The starting design is a nanobody set against the strands and neighbouring loops of 5-hydroxyisourate hydrolase from Alphaproteobacteria.

Target sequence: MGRLTTHVLDTALGKPAAGLSLSLWREQDGAFECIRTAATNSDGRVDAPLLEGDAFRAGVYELRFEAGAYLVASGADLPDPLFLDIIPLRFGIADESGHYHVPLLLSPFGYSTYRGS

Starting nanobody: EVKLVESGGGLVQPGGSLRLSCAASGGTGQLYAQGWYRQTPGKQRDLVADIWSFGYINYGDSVKGRFTISRDNTKNTVYLQMNSLKPEDTAVYYCARLLEFDDDGEFTPEFYWGQGTQVTVSS

Predicted starting complex, target first:
């Protein structure tokens, strides 16, 4: 049974990014629809997979991380407008039995993502 | 198990230099980044410098041009050369690694920390 998960780390402070809001969007007929919202827990993860069970389907998805709000709340002195605010990650799910782990390694002026195991 | 051992801290006058070393042992996880963070009493830990596995280097704004991070992969050691030290550089300096282990299931990078070494800059 396939699932979608994420993990957000704050590389500027060297810790999990707790309380970071995010949303998951699915492409349908040329438009994206929000199918889930979540926030990271104290470990920088979401308590349940973002997709699992019957909801886990092949398709094009986009995670939208509210990184700017997190960075402001963490006490960083940041420019206006923010350099990083909403970080969109568009990706495809092709294997409906696969585990898709899409972490975000975040700092105020850069980020990294990849497909984890 | 991952073990990180810092050395090279101490007392130095303003304008002086110190070189920190961090030797790592144990663990065969995939290394994403390694480097140095520092913390003063009552404040959050902040990045001083890191090196990512593909060679990318970041420095905190307050140390750019004064500090240099380097690594020796054959000794599994990361170094921080600290020049033109200022009183505001006084802190506990922690070595850190961002590692992903392939042991028992889902793999996510996590931070691993040394015990810290005190750097004090005062006249």
């Amino acid at each position: 049974m396939g699932r979608l998960t994420t993990h957000v780390l704050d590389t500027a402070l060297g810790k999990p990014a707790a309380g970071l809001s995010l949303s998951l969007w699915r492409e349908q007929d040329g438009a994206f629809e929000c199918i889930r919202t979540a926030a990271t827990n104290s470990d920088g993860r979401v308590d349940a997979p973002l997709l699992e069970g019957d909801a886990f389907r092949a398709g094009v998805y986009e995670l939208r991380f509210e990184a700017g709000a997190y960075l402001v709340a963490s006490g960083a002195d940041l420019p206006d407008p923010l350099f990083l605010d909403i970080i969109p990650l568009r990706f495809g799910i092709a294997d409906e039995s696969g585990h898709y782990h899409v972490p975000l390694l975040l700092s105020p002026f850069g980020y990294s993502t990849y497909r984890g195991s | 198990e991952v073990k990180l051992v810092e050395s090279g801290g101490g007392l130095v006058q303003p304008g002086g230099s110190l070189r920190l070393s961090c030797a790592a042992s144990g663990g065969t996880g995939q290394l994403y980044a390694q480097g140095w963070y520092r913390q003063t009493p009552g404040k959050q830990r902040d990045l001083v410098a890191d090196i990512w596995s593909f060679g990318y280097i970041n420095y905190g704004d307050s140390v750019k041009g004064r500090f240099t991070i380097s690594r020796d992969n054959t000794k599994n050691t990361v170094y921080l050369q600290m020049n033109s030290l200022k009183p505001e550089d006084t802190a506990v300096y922690y070595c850190a690694r961002l590692l992903e282990f392939d042991d028992d299931g889902e793999f996510t990078p996590e931070f691993y920390w040394g015990q810290g070494t005190q750097v004090t800059v005062s006249s």

Residues are numbered sequentially along each chain, without an antibody scheme. The binder's CDR3 loop runs across target H7, L9 and H101 and forms salt bridges with target R3 and R45. Its framework residues Y37, Q44, L47 and W113 meet the target stretch from T11 to K15, while CDR1 reaches target Y114 and CDR2 reaches target T11 and L105. All structures are computed models, and the effects on binding are predicted from them rather than measured.

Trial 1 changes F to V at position 111 in CDR3, and predicted affinity decreases sharply. The phenylalanine ring lies against target L9, T11, G14 and K15, whereas the valine variant cannot be placed reliably. Valine is also hydrophobic but is probably too short to cover this patch.

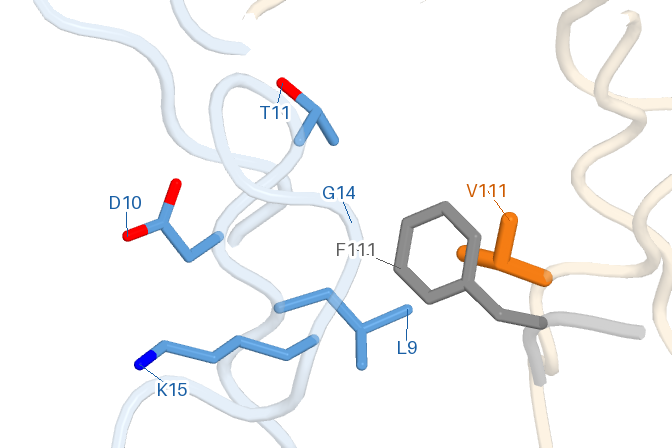
F to V at position 111, with the old side chain gray, the new one orange, and target L9, T11, G14 and K15 blue. Only one of the repeated predictions is pictured each time, with dashes for its possible hydrogen bonds; the discussion ignores those that don't recur across predictions.

Trial 2, P to F at position 109 in CDR3, leaves predicted affinity about the same. Proline rests on target L9 and Y114. Phenylalanine keeps both, reaches target H7, P103 and L105, and adds a backbone hydrogen bond to H7. The wider contact brings no clear advantage, and proline stays.

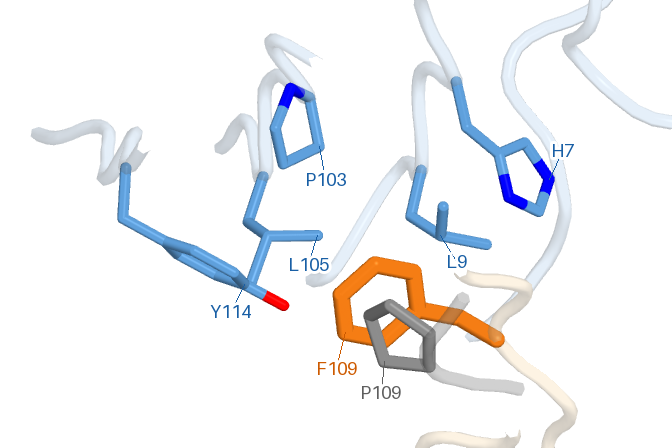
P to F at position 109, among target H7, L9, P103, L105 and Y114.

In trial 3, L to Q at position 98 in CDR3 greatly decreases predicted affinity. Leucine only grazes target L9 and L105, yet with glutamine no dependable binding arrangement emerges. A polar amide may be a poor match for these hydrophobic neighbours.

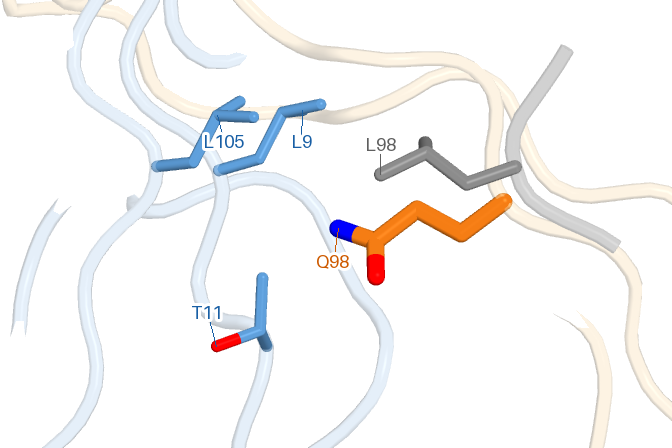
L to Q at position 98, overlaid on the earlier design's pose, near target L9, T11 and L105.

Trial 4 makes the replacement T to A at position 108 in CDR3, and predicted affinity holds level. Both residues contact target H7 and H101, which suggests that a small side chain suffices here even without a hydroxyl. Threonine is retained.

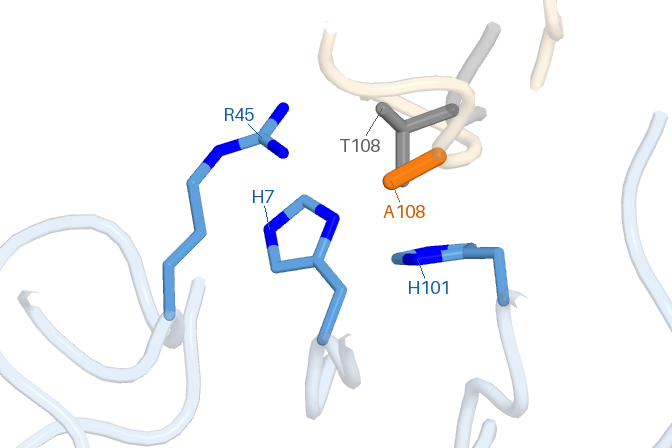
T to A at position 108, beside target H7, R45 and H101.

With F to S at position 111 in trial 5, predicted affinity decreases steeply. The ring's contacts with target L9, T11, G14 and K15 give way to an uncertain placement of the binder. Small, polar serine presumably cannot supply the broad nonpolar face of phenylalanine.

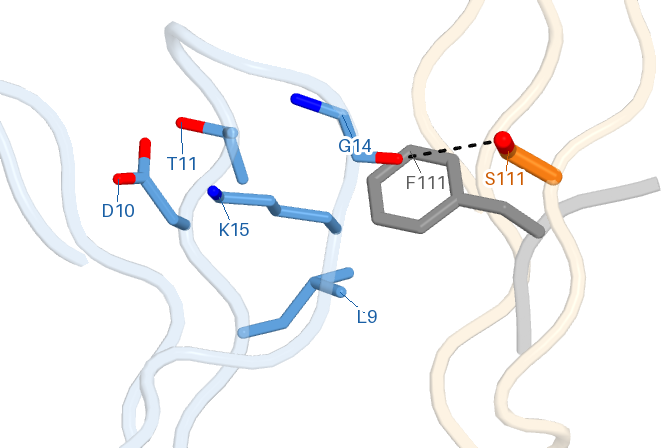
F to S at position 111, with target L9, T11, G14 and K15.

Trial 6 changes Y to K at position 56 in CDR2, and predicted affinity increases. Neither the aromatic tyrosine nor the positively charged lysine touches the target consistently, so the contacts do not explain the gain. The variant with K56 becomes the best design so far.

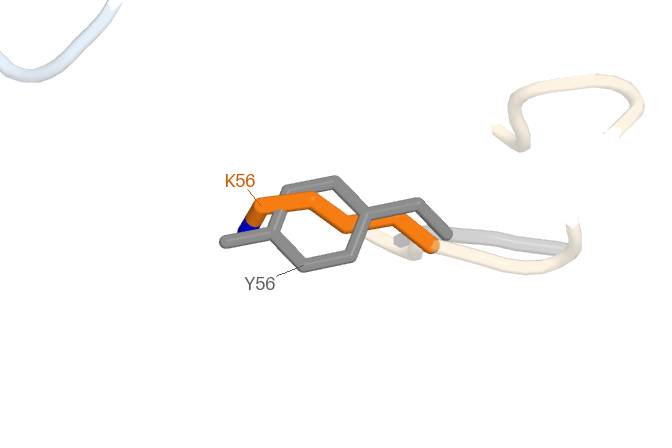
Y to K at position 56, with no target residue close enough to draw.

Trial 7, F to Y at position 107 in CDR3, has little effect on predicted affinity. In the best design so far, phenylalanine brushes target H101, Y114 and S117, while tyrosine brushes only H101. The added hydroxyl appears to find no useful partner, and the replacement is set aside.

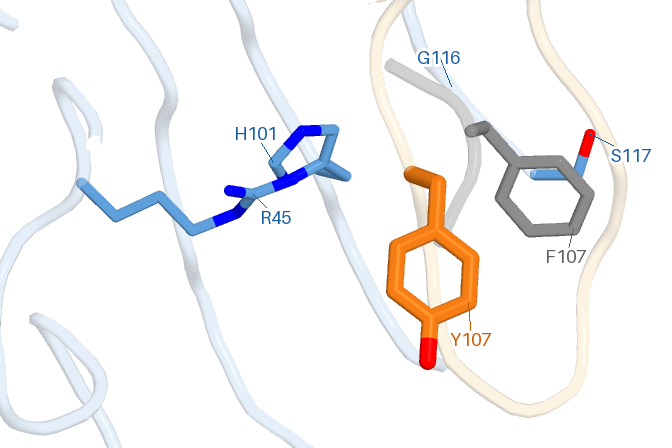
F to Y at position 107, near target H101, G116 and S117.

In trial 8, L to T at position 98 brings a large decrease in predicted affinity. Leucine lies at the edge of target L9 and L105, and the threonine variant has no well-defined position on the target. Shorter, more polar and branched next to the backbone, threonine may fail to fill leucine's space.

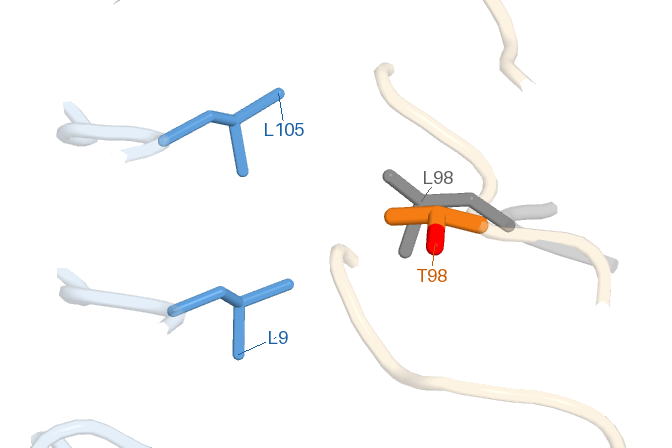
L to T at position 98, beside target L9 and L105.

Trial 9 changes P to Y at position 109, and predicted affinity decreases. Proline here contacts target L105 and Y114. Tyrosine lies against target H7, L9, P103 and Y114, with a backbone hydrogen bond to H7 and a hydrogen bond to Y114. However, binder T108 loses its hold on target H7 and H101, and binder F111 loses target T11. Accommodating the hydroxyl-bearing ring seems to cost its neighbours more than it gains.

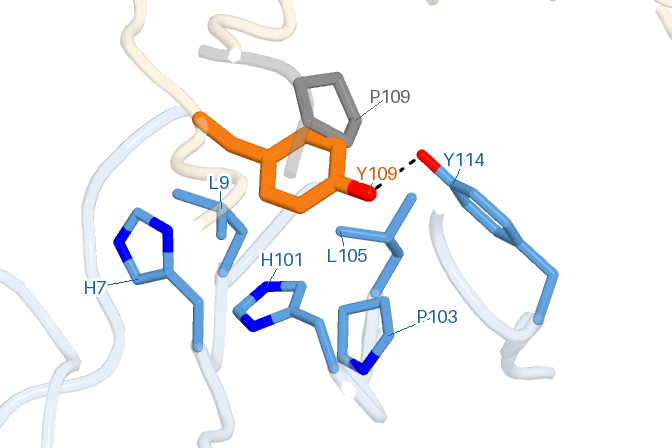
P to Y at position 109, among target H7, L9, P103, L105 and Y114.

After E to D at position 106 in CDR3, in trial 10, predicted affinity is essentially unchanged. Glutamate forms a salt bridge with target R3 and a hydrogen bond with target H101. The shorter aspartate only skims target R3 and H99, and binder T108 also loses its bond to H101. These polar links may be worth little on balance, since water competes for the same groups. Glutamate stays.

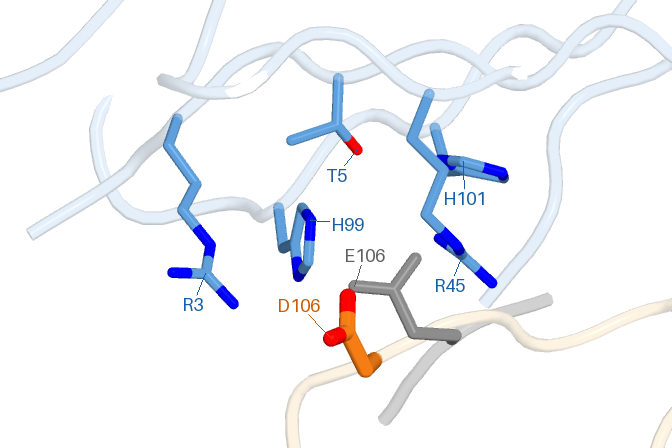
E to D at position 106, with target R3, H99 and H101.

Trial 11, Y to W at position 32 in CDR1, gives much the same predicted affinity. Tyrosine leans on target Y114, and the larger tryptophan extends to target L105 as well. Extra aromatic surface apparently adds little here, and it is not carried forward.

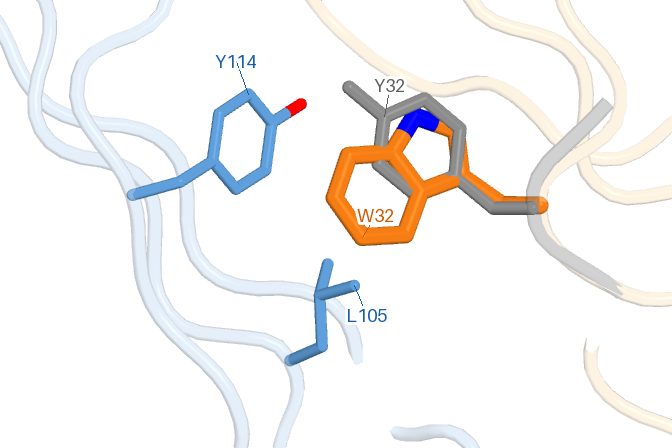
Y to W at position 32, beside target L105 and Y114.

Trial 12 makes the replacement L to F at position 98, and predicted affinity decreases greatly. Leucine's light contact with target L9 and L105 is exchanged for a complex that cannot be modelled with confidence. Because phenylalanine is also nonpolar, the position seems to require a particular size and shape. Leucine may help support CDR3, although its slight target contacts cannot establish this.

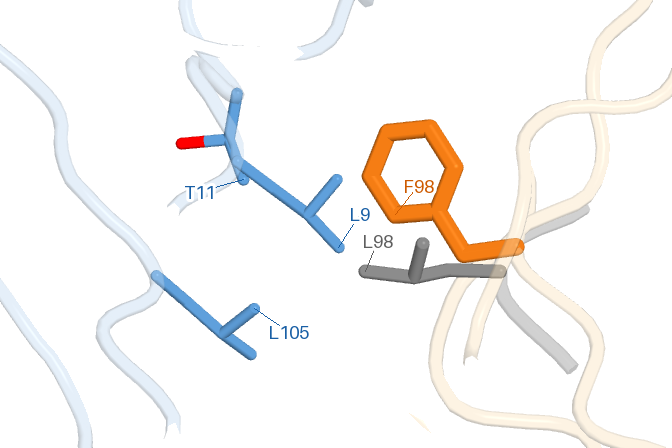
L to F at position 98, near target L9, T11 and L105.

In trial 13, Y to M at position 32 increases predicted affinity. Methionine sits against target Y114 as tyrosine does, and the differences appear in CDR3. Binder E100 now contacts target Y114, binder F107 forms a backbone-to-backbone hydrogen bond with target G116, and binder T108 hydrogen-bonds to target H7, although binder E106 loses its salt bridge to target R3. A slender, flexible side chain may let the loop settle better than either aromatic residue does. M32 joins K56 in the best design so far.

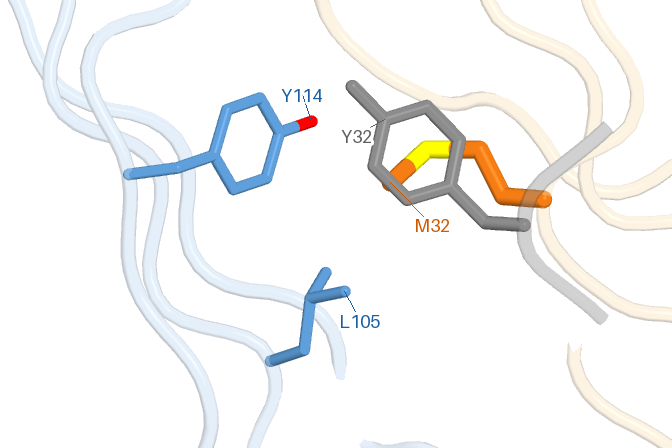
Y to M at position 32, beside target L105 and Y114.

Trial 14, F to G at position 111, sharply decreases predicted affinity. Glycine has no side chain to lay against target L9, T11, G14 and K15, and the variant finds no convincing fit. Together with valine and serine, it points to a need for the large ring.

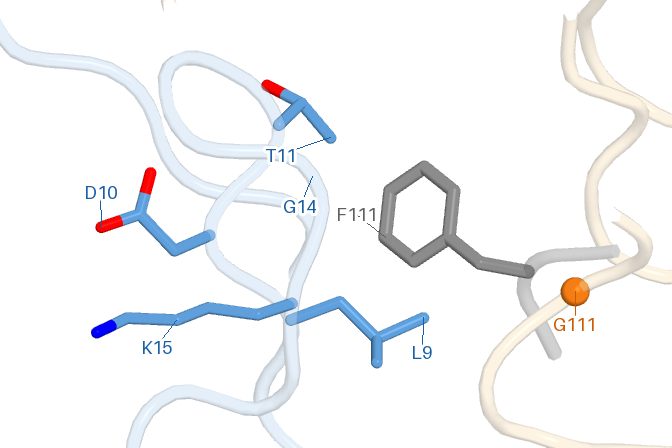
F to G at position 111, overlaid on the earlier design's pose, with target L9, T11, G14 and K15.

Trial 15 changes T to H at position 108, and predicted affinity decreases. Threonine hydrogen-bonds to target H7 and H101, whereas histidine touches and hydrogen-bonds to target R45 instead. A new backbone hydrogen bond between binder F107 and target H101 does not make up the difference. Since alanine is tolerated in an earlier design, histidine's bulk is a likelier cause than the missing hydroxyl.

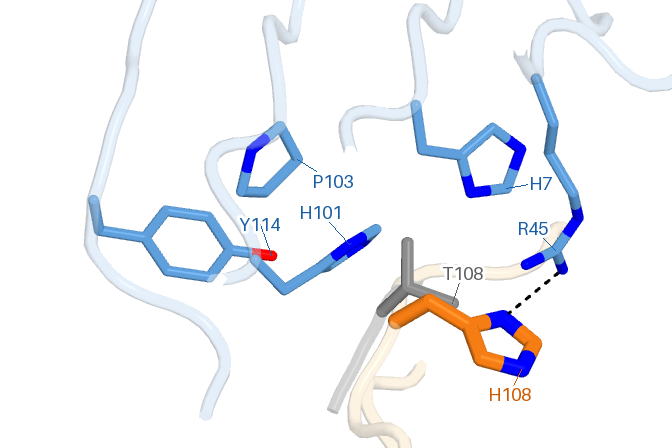
T to H at position 108, among target H7, R45 and H101.

With F to V at position 101 of the binder's CDR3, trial 16 yields an increase in predicted affinity. Neither residue keeps a lasting contact with the target. Elsewhere, binder L98 settles against target L105, binder D103 gains a salt bridge with target R45, and binder E106 trades a hydrogen bond with target H101 for one with target H99. The smaller side chain may act indirectly by altering the loop's shape. V101 is carried forward.

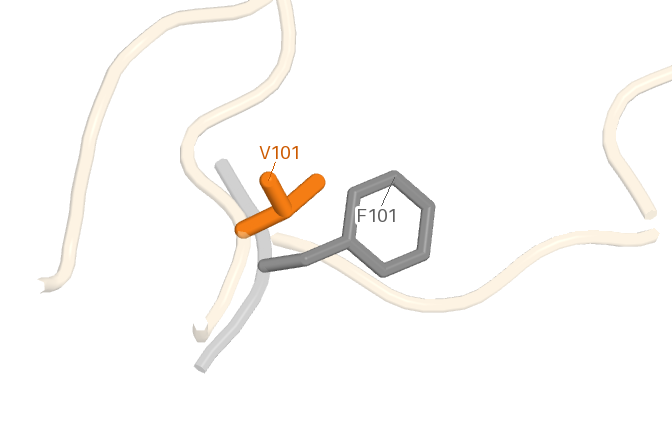
F to V at binder position 101, with no target residue close enough to draw.

In trial 17, L to N at position 98 causes a steep decrease in predicted affinity. Leucine now rests on target L105, while asparagine makes only glancing contact with target L9 and L105. The two side chains are similar in outline, so the loss of hydrophobic character is the probable cause.

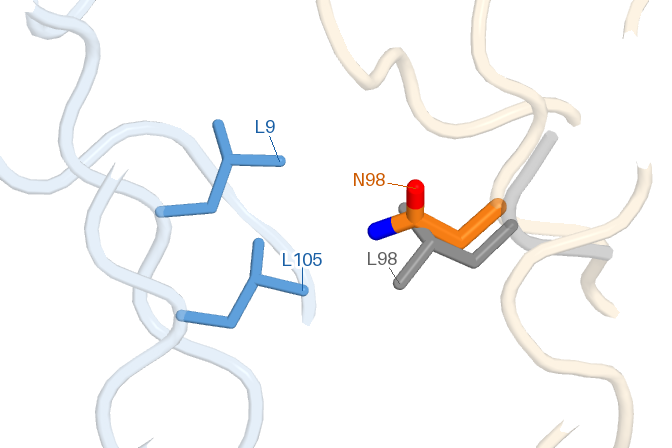
L to N at position 98, beside target L9 and L105.

Trial 18 changes P to T at position 109, and predicted affinity decreases greatly. Proline fits against target L9, P103 and L105. Of these, threonine keeps only L9, though it adds a backbone hydrogen bond to target H7 and a hydrogen bond to target Y114. Binder F107 and T108 gain contacts, but binder D103 and E106 lose their salt bridges with target R45, and E106 its bond to target T5. Exchanging a nonpolar ring for a small polar group seems both to uncover the hydrophobic patch and to rearrange the loop.

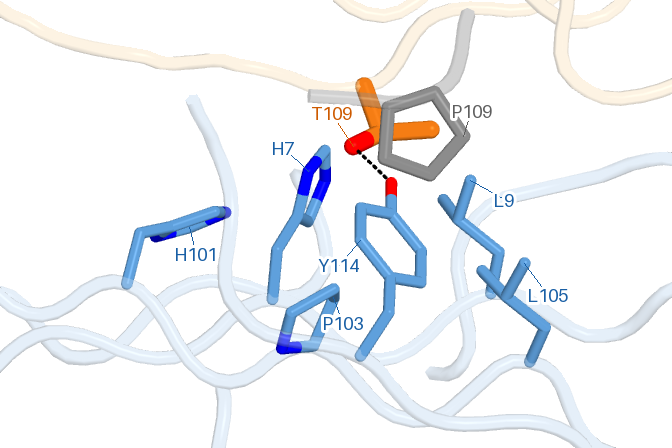
P to T at position 109, among target H7, L9, P103, L105 and Y114.

The best design overall is that of trial 16, which combines Y to M at position 32, Y to K at position 56 and F to V at position 101. Its predicted affinity is far higher than that of the start, and its interface is modelled with confidence.

Final nanobody: EVKLVESGGGLVQPGGSLRLSCAASGGTGQLMAQGWYRQTPGKQRDLVADIWSFGKINYGDSVKGRFTISRDNTKNTVYLQMNSLKPEDTAVYYCARLLEVDDDGEFTPEFYWGQGTQVTVSS

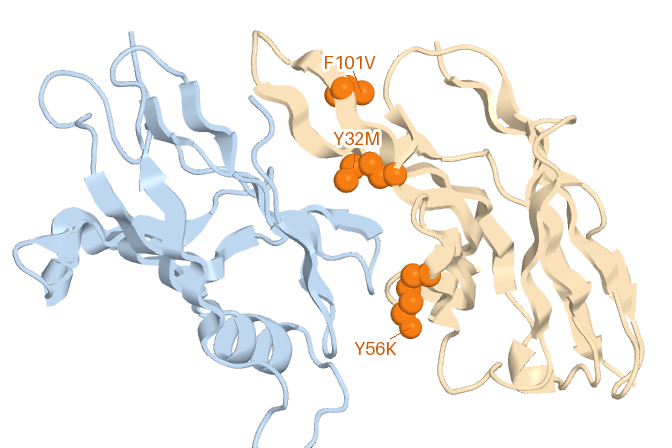
The final complex, with the target pale blue, the binder pale orange and the side chains that differ from the start as orange spheres.

Against this target, the predictions favor a binder whose CDR3 brings well-fitted nonpolar side chains to the surface around target L9 and L105. Binder position 111 prefers the broad ring of phenylalanine, and position 98 prefers leucine to every alternative tried. Position 109 suits proline and, in the starting design, accepts phenylalanine. Position 108 calls for a small residue beside target H7 and H101, and position 32 does best with flexible methionine against target Y114. Binder K56 and V101 are favored without being steady contacts themselves.

Around this core, the final model places the binder's acidic D103, E106 and E110 against target R45, and its framework along target T11 to K15. Of those binder residues only E106 is varied, and it tolerates aspartate in an earlier design. The predictions argue against shrinking position 111, putting polar or aromatic residues at 98, placing hydroxyl-bearing residues at 109 and adding bulk at 108, even where the replacement brings new hydrogen bonds.